# Interface mutations in a minibinder against a bacterial GIY-YIG domain-containing protein

Target, a bacterial GIY-YIG domain-containing protein (possibly one domain of it): MGKTYFVYILASRKYGALYIGVTNDLVGRVYTHREELVRGQTSRYHIHSLVYFEVFEDIDEAILREKRLKKWRRAWKIELIEQGNPEWTDLYPELAAHW

Starting minibinder, 66 residues: SEELTEEEEALSKKLMKKVMKAFKDPKAFFDILPKALAKQRKAGMSWAKQMKFLKEANAERRRLLQ

Predicted structure:
């Protein structure tokens, strides 16, 4: 019924390059990054592992969160990831199998 | 690592009941599960607490389907 939106973080490896995005289709969007179907920062630096996401029911709130996270210091982004994913496990395979 | 507050525990139990009612229908289950995470975030629950809920919901669904 209601739509959901995702603010997510991709990493090239543990402590590697980070990319932050927002989407209404997490599995589909991460798939395009992993297959390098969109030219940009993630394809240039091979930033493909899904290491963090937040779920929203309000699109404006998600867009605002994405903008704020993009301005965060790298150390704060790393702390956020490690809060619930300390090993930087790629979350995509399990989500793609079910979501 | 941090313990749930009474309010967080009550919310999470309510959400888990709703999610688990859909355990046999994967389309419904995986539609409602992200919405439950969104409600936990809105209530101020940490990413760690949300990921614990997600893992518990998936594990319980797998147990019930055996």
């Amino acid at each position: 019924m209601g739509k959901t939106y995702f603010v997510y973080i991709l990493a090239s490896r543990k402590y590697g390059a980070l990319y932050i995005g927002v989407t209404n289709d997490l599995v589909g969007r991460v798939y395009t990054h992993r297959e390098e179907l969109v030219r940009g920062q993630t394809s240039r630096y091979h930033i493909h592992s899904l290491v963090y996401f937040e779920v929203f029911e309000d699109i404006d709130e998600a867009i605002l969160r994405e903008k704020r996270l993009k301005k965060w210091r790298r150390a704060w982004k790393i702390e956020l990831i490690e809060q619930g994913n300390p090993e930087w496990t790629d979350l995509y395979p399990e989500l793609a199998a079910h979501w | 690592s941090e313990e749930l507050t009474e309010e967080e525990e009550a919310l999470s139990k309510k959400l888990m009941k709703k999610v688990m009612k859909a355990f046999k229908d994967p389309k419904a289950f995986f539609d409602i599960l992200p919405k439950a995470l969104a409600k936990q975030r809105k209530a101020g629950m940490s990413w760690a607490k949300q990921m614990k809920f997600l893992k518990e919901a998936n594990a319980e669904r797998r147990r019930l389907l055996q």

The site centered on the target strand carrying Y52, F53, V55 and F56, with acidic E57 and E61 at one edge and H98 and W99 at another. Binder helix 2 spanned this surface, while helix 3 met target Y52, F53, Q83, G84 and L91.

All structures and binding changes described here were predicted by computation, and none was observed experimentally. Each step was compared with the parent sequence, the best design up to that point.

## The aromatic contacts and the middle of helix 2

Step 1 combined F30Y and W47N. Binder F30 had rested against target H98 and W99, and W47 against target Y52, F53, Q83, G84 and L91. The pair was computed to be strongly unfavorable, and the binder could not be placed reliably. Losing the broad nonpolar surface of tryptophan was a plausible cause, although the added hydroxyl at position 30 may have contributed.

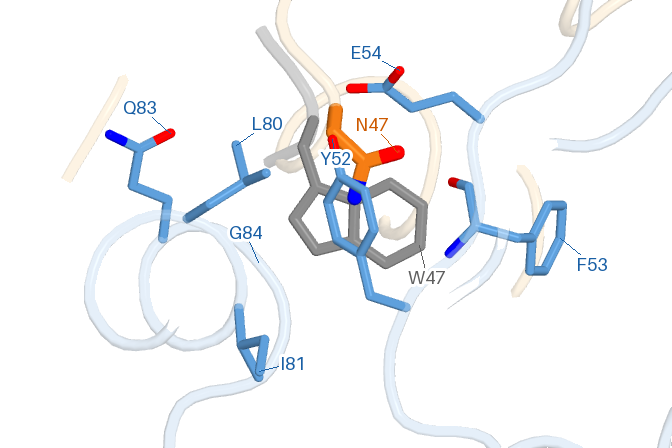
W47N near target Y52, F53, Q83 and G84, with the old side chain gray, the new one orange and target residues blue. Each close-up shows one of several predicted models, with close polar atoms joined by dashes; the text counts only contacts that most of the models share.

Step 2 introduced L37Y and K39L, where the leucine had touched target F53 and V55 and the lysine had formed a salt bridge with target E57. By the model, this variant was much less likely to bind. No dependable complex emerged; crowding by the tyrosine or loss of the charge pair could have been responsible.

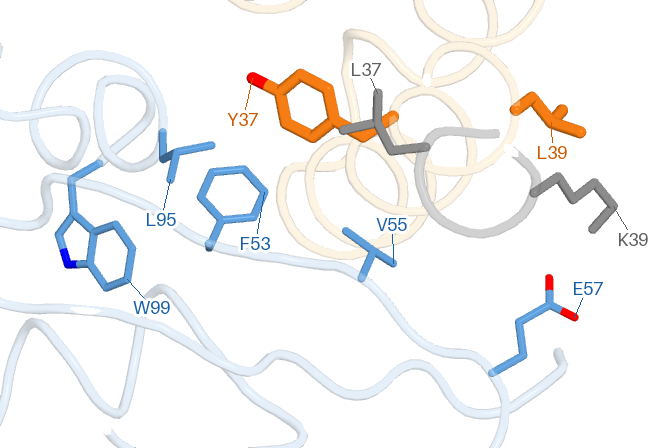
L37Y and K39L with target F53, V55 and E57.

In step 3, K35R replaced a lysine that contacted target T4 and hydrogen-bonded to the backbone of target G2. The mutation was computed to be neutral and was not retained. Arginine kept both interactions, reached target M1 and formed a salt bridge with target E57, so extra contacts alone did not ensure a predicted gain.

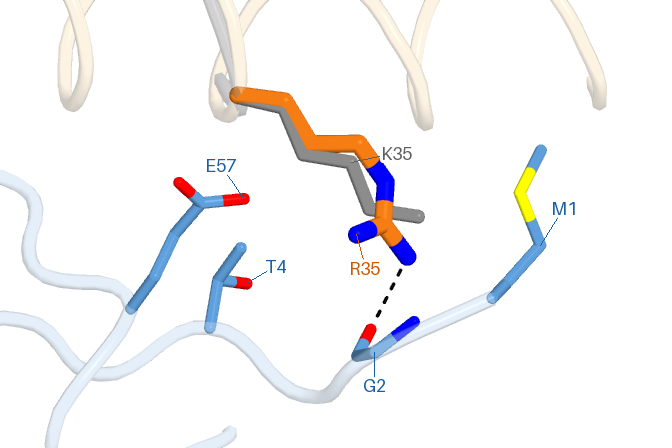
K35R with target M1, G2, T4 and E57.

Step 4 paired A38I, at an alanine lying against target V55, F56 and E57, with W47Y, at the tryptophan covering target Y52 and F53. Predicted binding became far less likely, with no well-defined arrangement of the chains. Branched isoleucine may have been too bulky so near the strand, but its effect could not be separated from the tyrosine's.

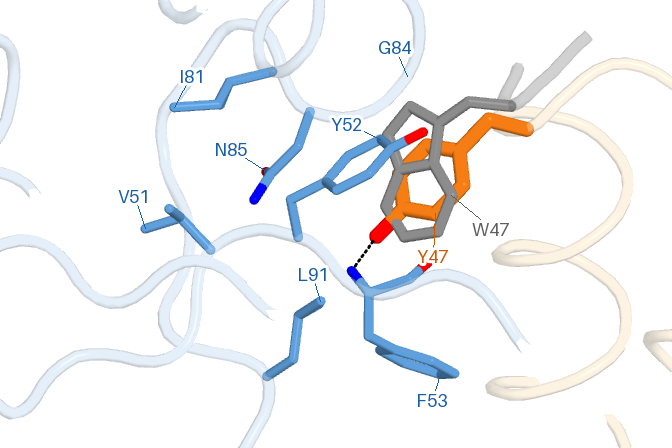
W47Y among target Y52, F53, G84 and L91.

In step 5, L37R and A38V altered neighbors that together covered target F53, V55, F56 and E57. The model judged them highly unfavorable and left the binder's position uncertain. A charge against nonpolar target F53 and V55 was probably costly, and valine may have crowded the strand.

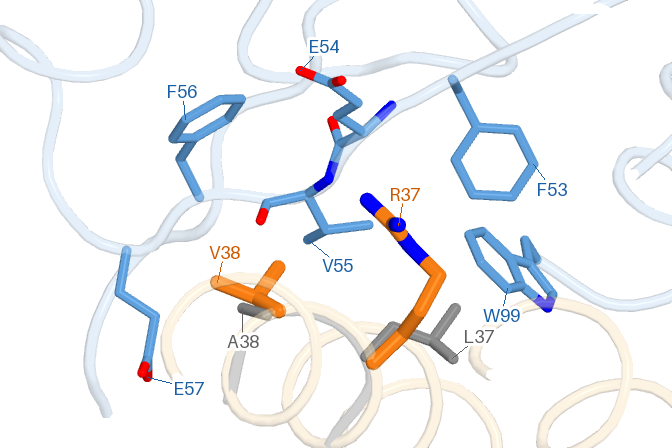
L37R and A38V laid onto the parent's pose, beside target F53, V55, F56 and E57.

## The helix 3 patch

Step 6 made K39A and A48K, at residues that had respectively paired with target E57 and touched target Q83. The variant was computed to be about as likely to bind as the parent sequence, which was kept. Binder K48 met target G84, while A39 had no stable partner; binder A38 also lost target E57, and binder K42 its salt bridge with target E61. These interactions may have been dispensable, or offset by the new lysine.

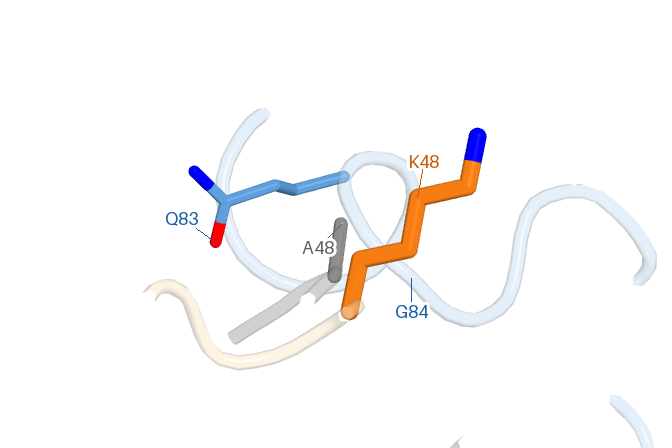
A48K beside target Q83 and G84.

Step 7 tested W47Q alone, removing the ring system that spanned target Y52, F53, Q83, G84 and L91. This was computed to be unfavorable. Glutamine retained target Y52 and hydrogen-bonded to the backbone of target F53, while binder P34, L54 and N58 gained contacts with target T4, L95 and E94, respectively. These apparently did not compensate for the lost nonpolar packing.

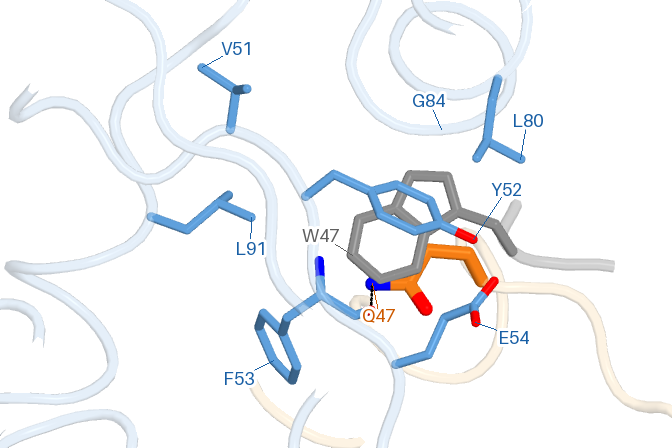
W47Q with target Y52, F53, G84 and L91.

## The strand backbone and acidic edge

Step 8 combined R41M and S46F. Binder R41 had hydrogen-bonded to the backbone of target V55, lain against F56 and formed a salt bridge with E61; the loop serine had only grazed target Q83. Binding was much less likely by the model, which found no convincing placement. Methionine could not reproduce arginine's polar interactions, a likely cause, though S46F was not tested separately.

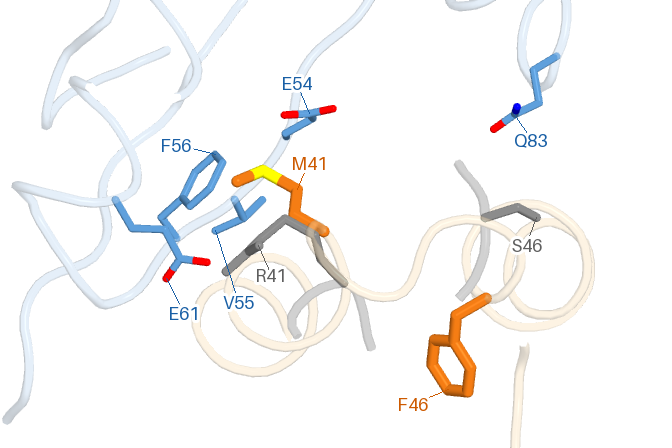
R41M and S46F laid onto the parent's pose, with target V55, F56, E61 and Q83.

In step 9, R41A alone removed the side chain engaging target V55, F56 and E61. The truncation was computed to be strongly unfavorable, leaving the bound geometry unresolved. This suggested that the arginine anchored helix 2 through its combination of charge, hydrogen bonding and packing.

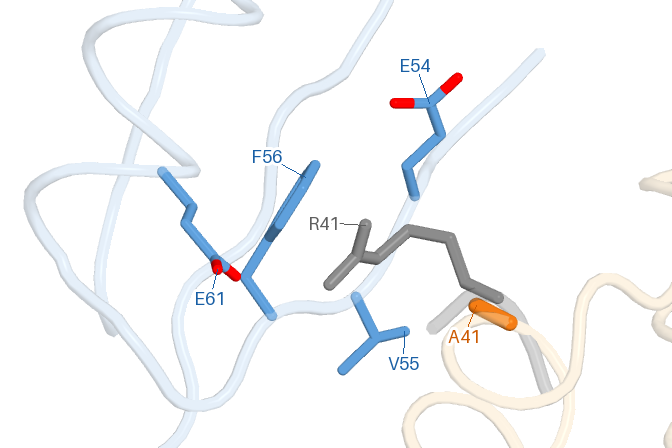
R41A facing target E54, V55, F56 and E61.

Step 10 joined R41M, at the same arginine, to K35L, at the lysine beside target G2 and T4. The prediction was again far less favorable, with no trustworthy complex. Loss of the arginine was probably sufficient, so little could be inferred about the leucine.

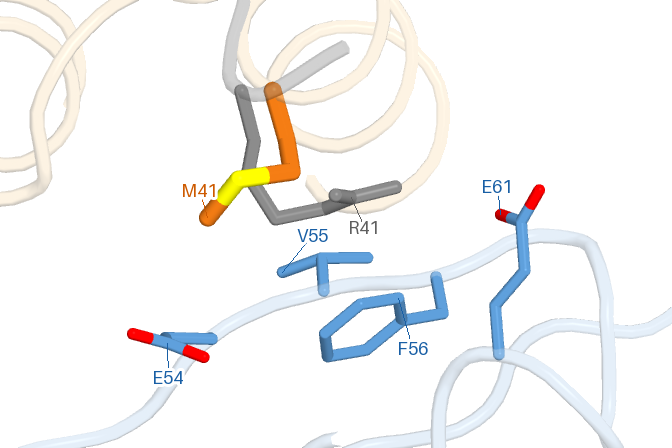
R41M near target E54, V55, F56 and E61.

In step 11, K39R exchanged the lysine paired with target E57 for another basic residue. The mutation was computed to be favorable and entered the parent sequence. Arginine preserved the salt bridge and also lay against target E57, perhaps because its longer, flat-ended side chain fitted the glutamate more closely.

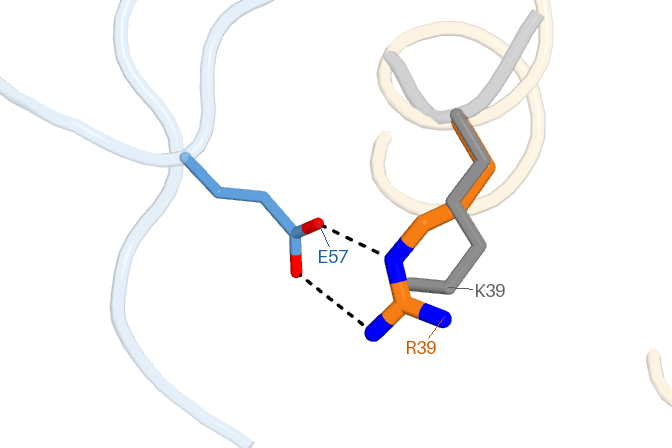
K39R beside target E57.

## Along helix 2 and into helix 3

Step 12 introduced P34M and K35R. The proline had contacted target F6 and W99, and the lysine target G2 and T4. By the model, the variant was more likely to bind, and both mutations were carried forward. Binder M34 met target F6 and V55, whereas R35 made only glancing contacts. Binder F30 gained target V27 and L95, and binder M51 gained target L91. Methionine may have improved packing or relieved proline's strain on the helix. K35R had been neutral in an earlier parent, but P34M was never tested alone.

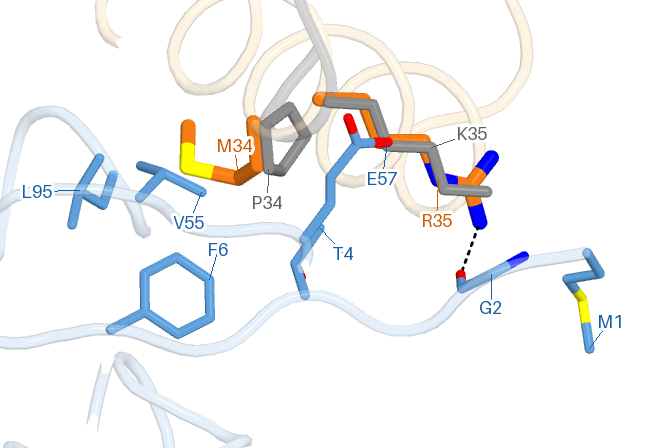
P34M and K35R with target G2, T4, F6, V55 and L95.

Step 13 paired R41W, at the arginine engaging target V55, F56 and E61, with A48T, beside target Q83. The computed effect was strongly unfavorable. Tryptophan lay against target E54 and F56, threonine hydrogen-bonded to the backbone of target Q83, and binder M51 lost target L91. In keeping with the other replacements at position 41, packing seemed a poor substitute for arginine's hydrogen bond and salt bridge.

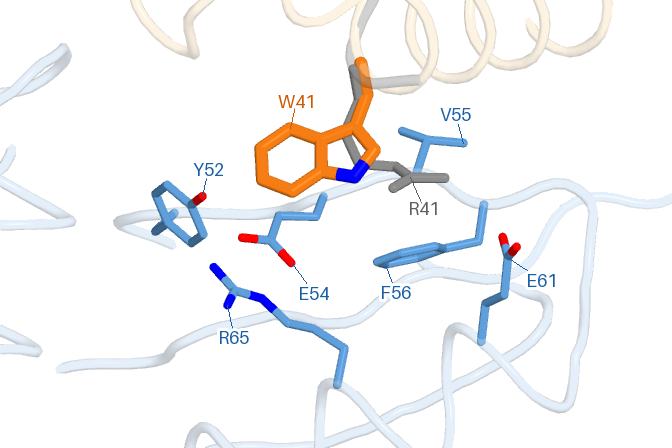
R41W with target E54, V55, F56 and E61.

Step 14 made S46R and W47L. The serine had only brushed target Q83; in this parent, the tryptophan contacted target Y52, Q83, G84 and L91, and its backbone hydrogen-bonded to Q83. The pair was computed to be favorable and joined the parent sequence. Binder L47 settled against target Y52 and F53, while R46 remained marginal. Binder R41, A48 and M51 gained target E54, G84 and E94, respectively, whereas binder F30, M34 and K42 lost target L95, V55 and E61. A smaller but still nonpolar residue may have let helix 3 seat differently, though neither mutation was isolated.

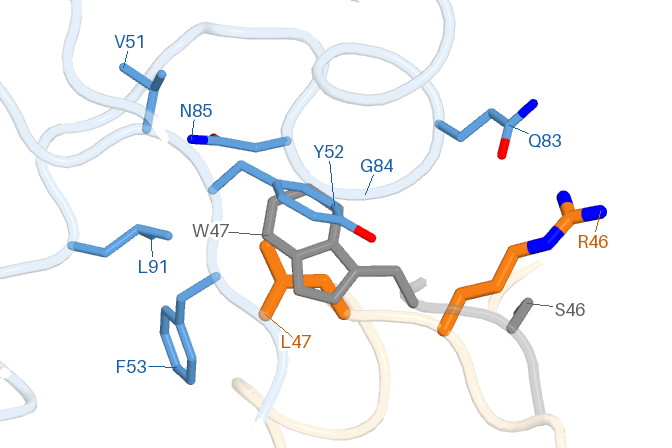
W47L and S46R with target Y52, F53, Q83 and G84.

In step 15, L54Y replaced a helix 3 leucine touching target E94 and L95. The model rated binding much less likely. Tyrosine kept only target L95; binder M34 lost target L95, binder A48 lost target G84, and binder N58 lost its hydrogen bond to the backbone of target E94. The larger ring may have displaced the helix.

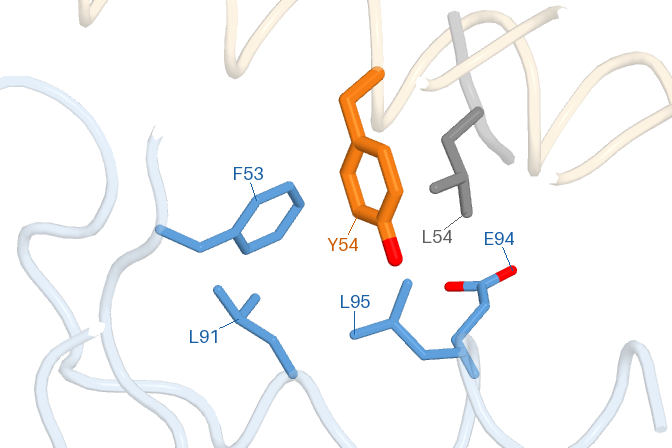
L54Y among target F53, L91, E94 and L95.

Step 16 combined A38W, at the alanine against target V55, F56 and E57, with R46Y, at the loop residue skimming target Q83. Together they were computed to be highly unfavorable. Tryptophan contacted target E54 and V55 and hydrogen-bonded to the V55 backbone, while tyrosine had no lasting partner. Binder F30, D31 and M34 gained contacts, but binder L37 lost target F53 and V55, and binder R41 lost target E54. Bulk at position 38 plausibly lifted the middle of helix 2 off the strand.

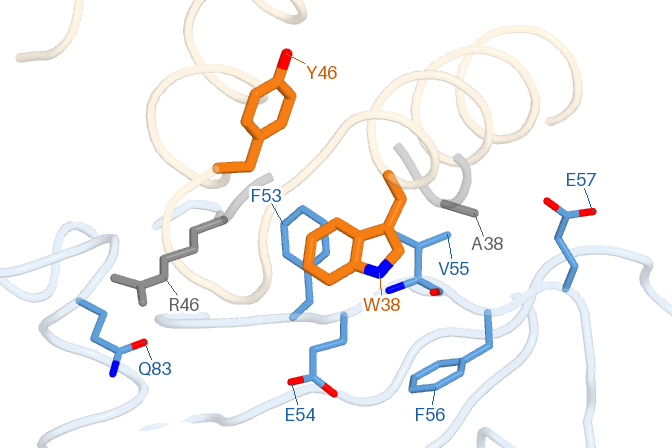
A38W and R46Y with target F53, E54, V55 and Q83.

## The final interface

The best design arose at step 14 and carried P34M, K35R, K39R, S46R and W47L. By the model, it was far more likely to bind than the starting design, and its interface was predicted with confidence.

Final sequence: SEELTEEEEALSKKLMKKVMKAFKDPKAFFDILMRALARQRKAGMRLAKQMKFLKEANAERRRLLQ

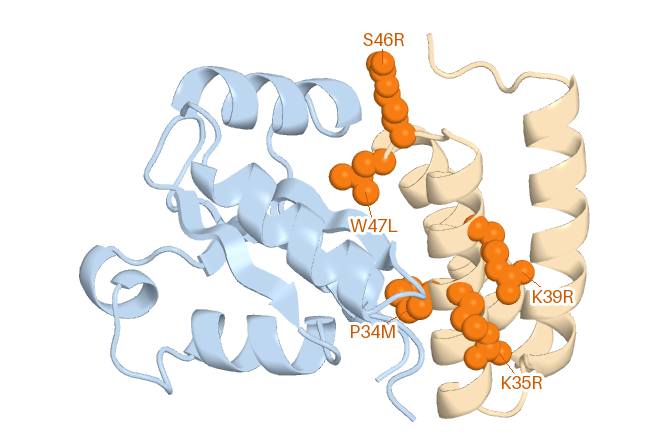
The final complex, with the target pale blue, the binder pale orange and side chains that differ from the start shown as orange spheres.

The predictions favored a nonpolar binder face: F30 against target V27, H98 and W99, M34 against target F6 and L95, and L37, L47 and M51 around target F53. At the acidic edge they favored arginine, both at binder position 39, opposite target E57, and especially at 41, where it engaged target E61 and the V55 backbone. Alanine at binder position 38 and leucine at 54 appeared to suit the available space, while positions 35, 46 and 48 tolerated basic residues.

The predictions argued against replacing binder R41, placing a polar side chain at 47 or putting tyrosine at 54. Larger residues at 38, and tyrosine or arginine at 37, also appeared best avoided, although that evidence came only from paired mutations.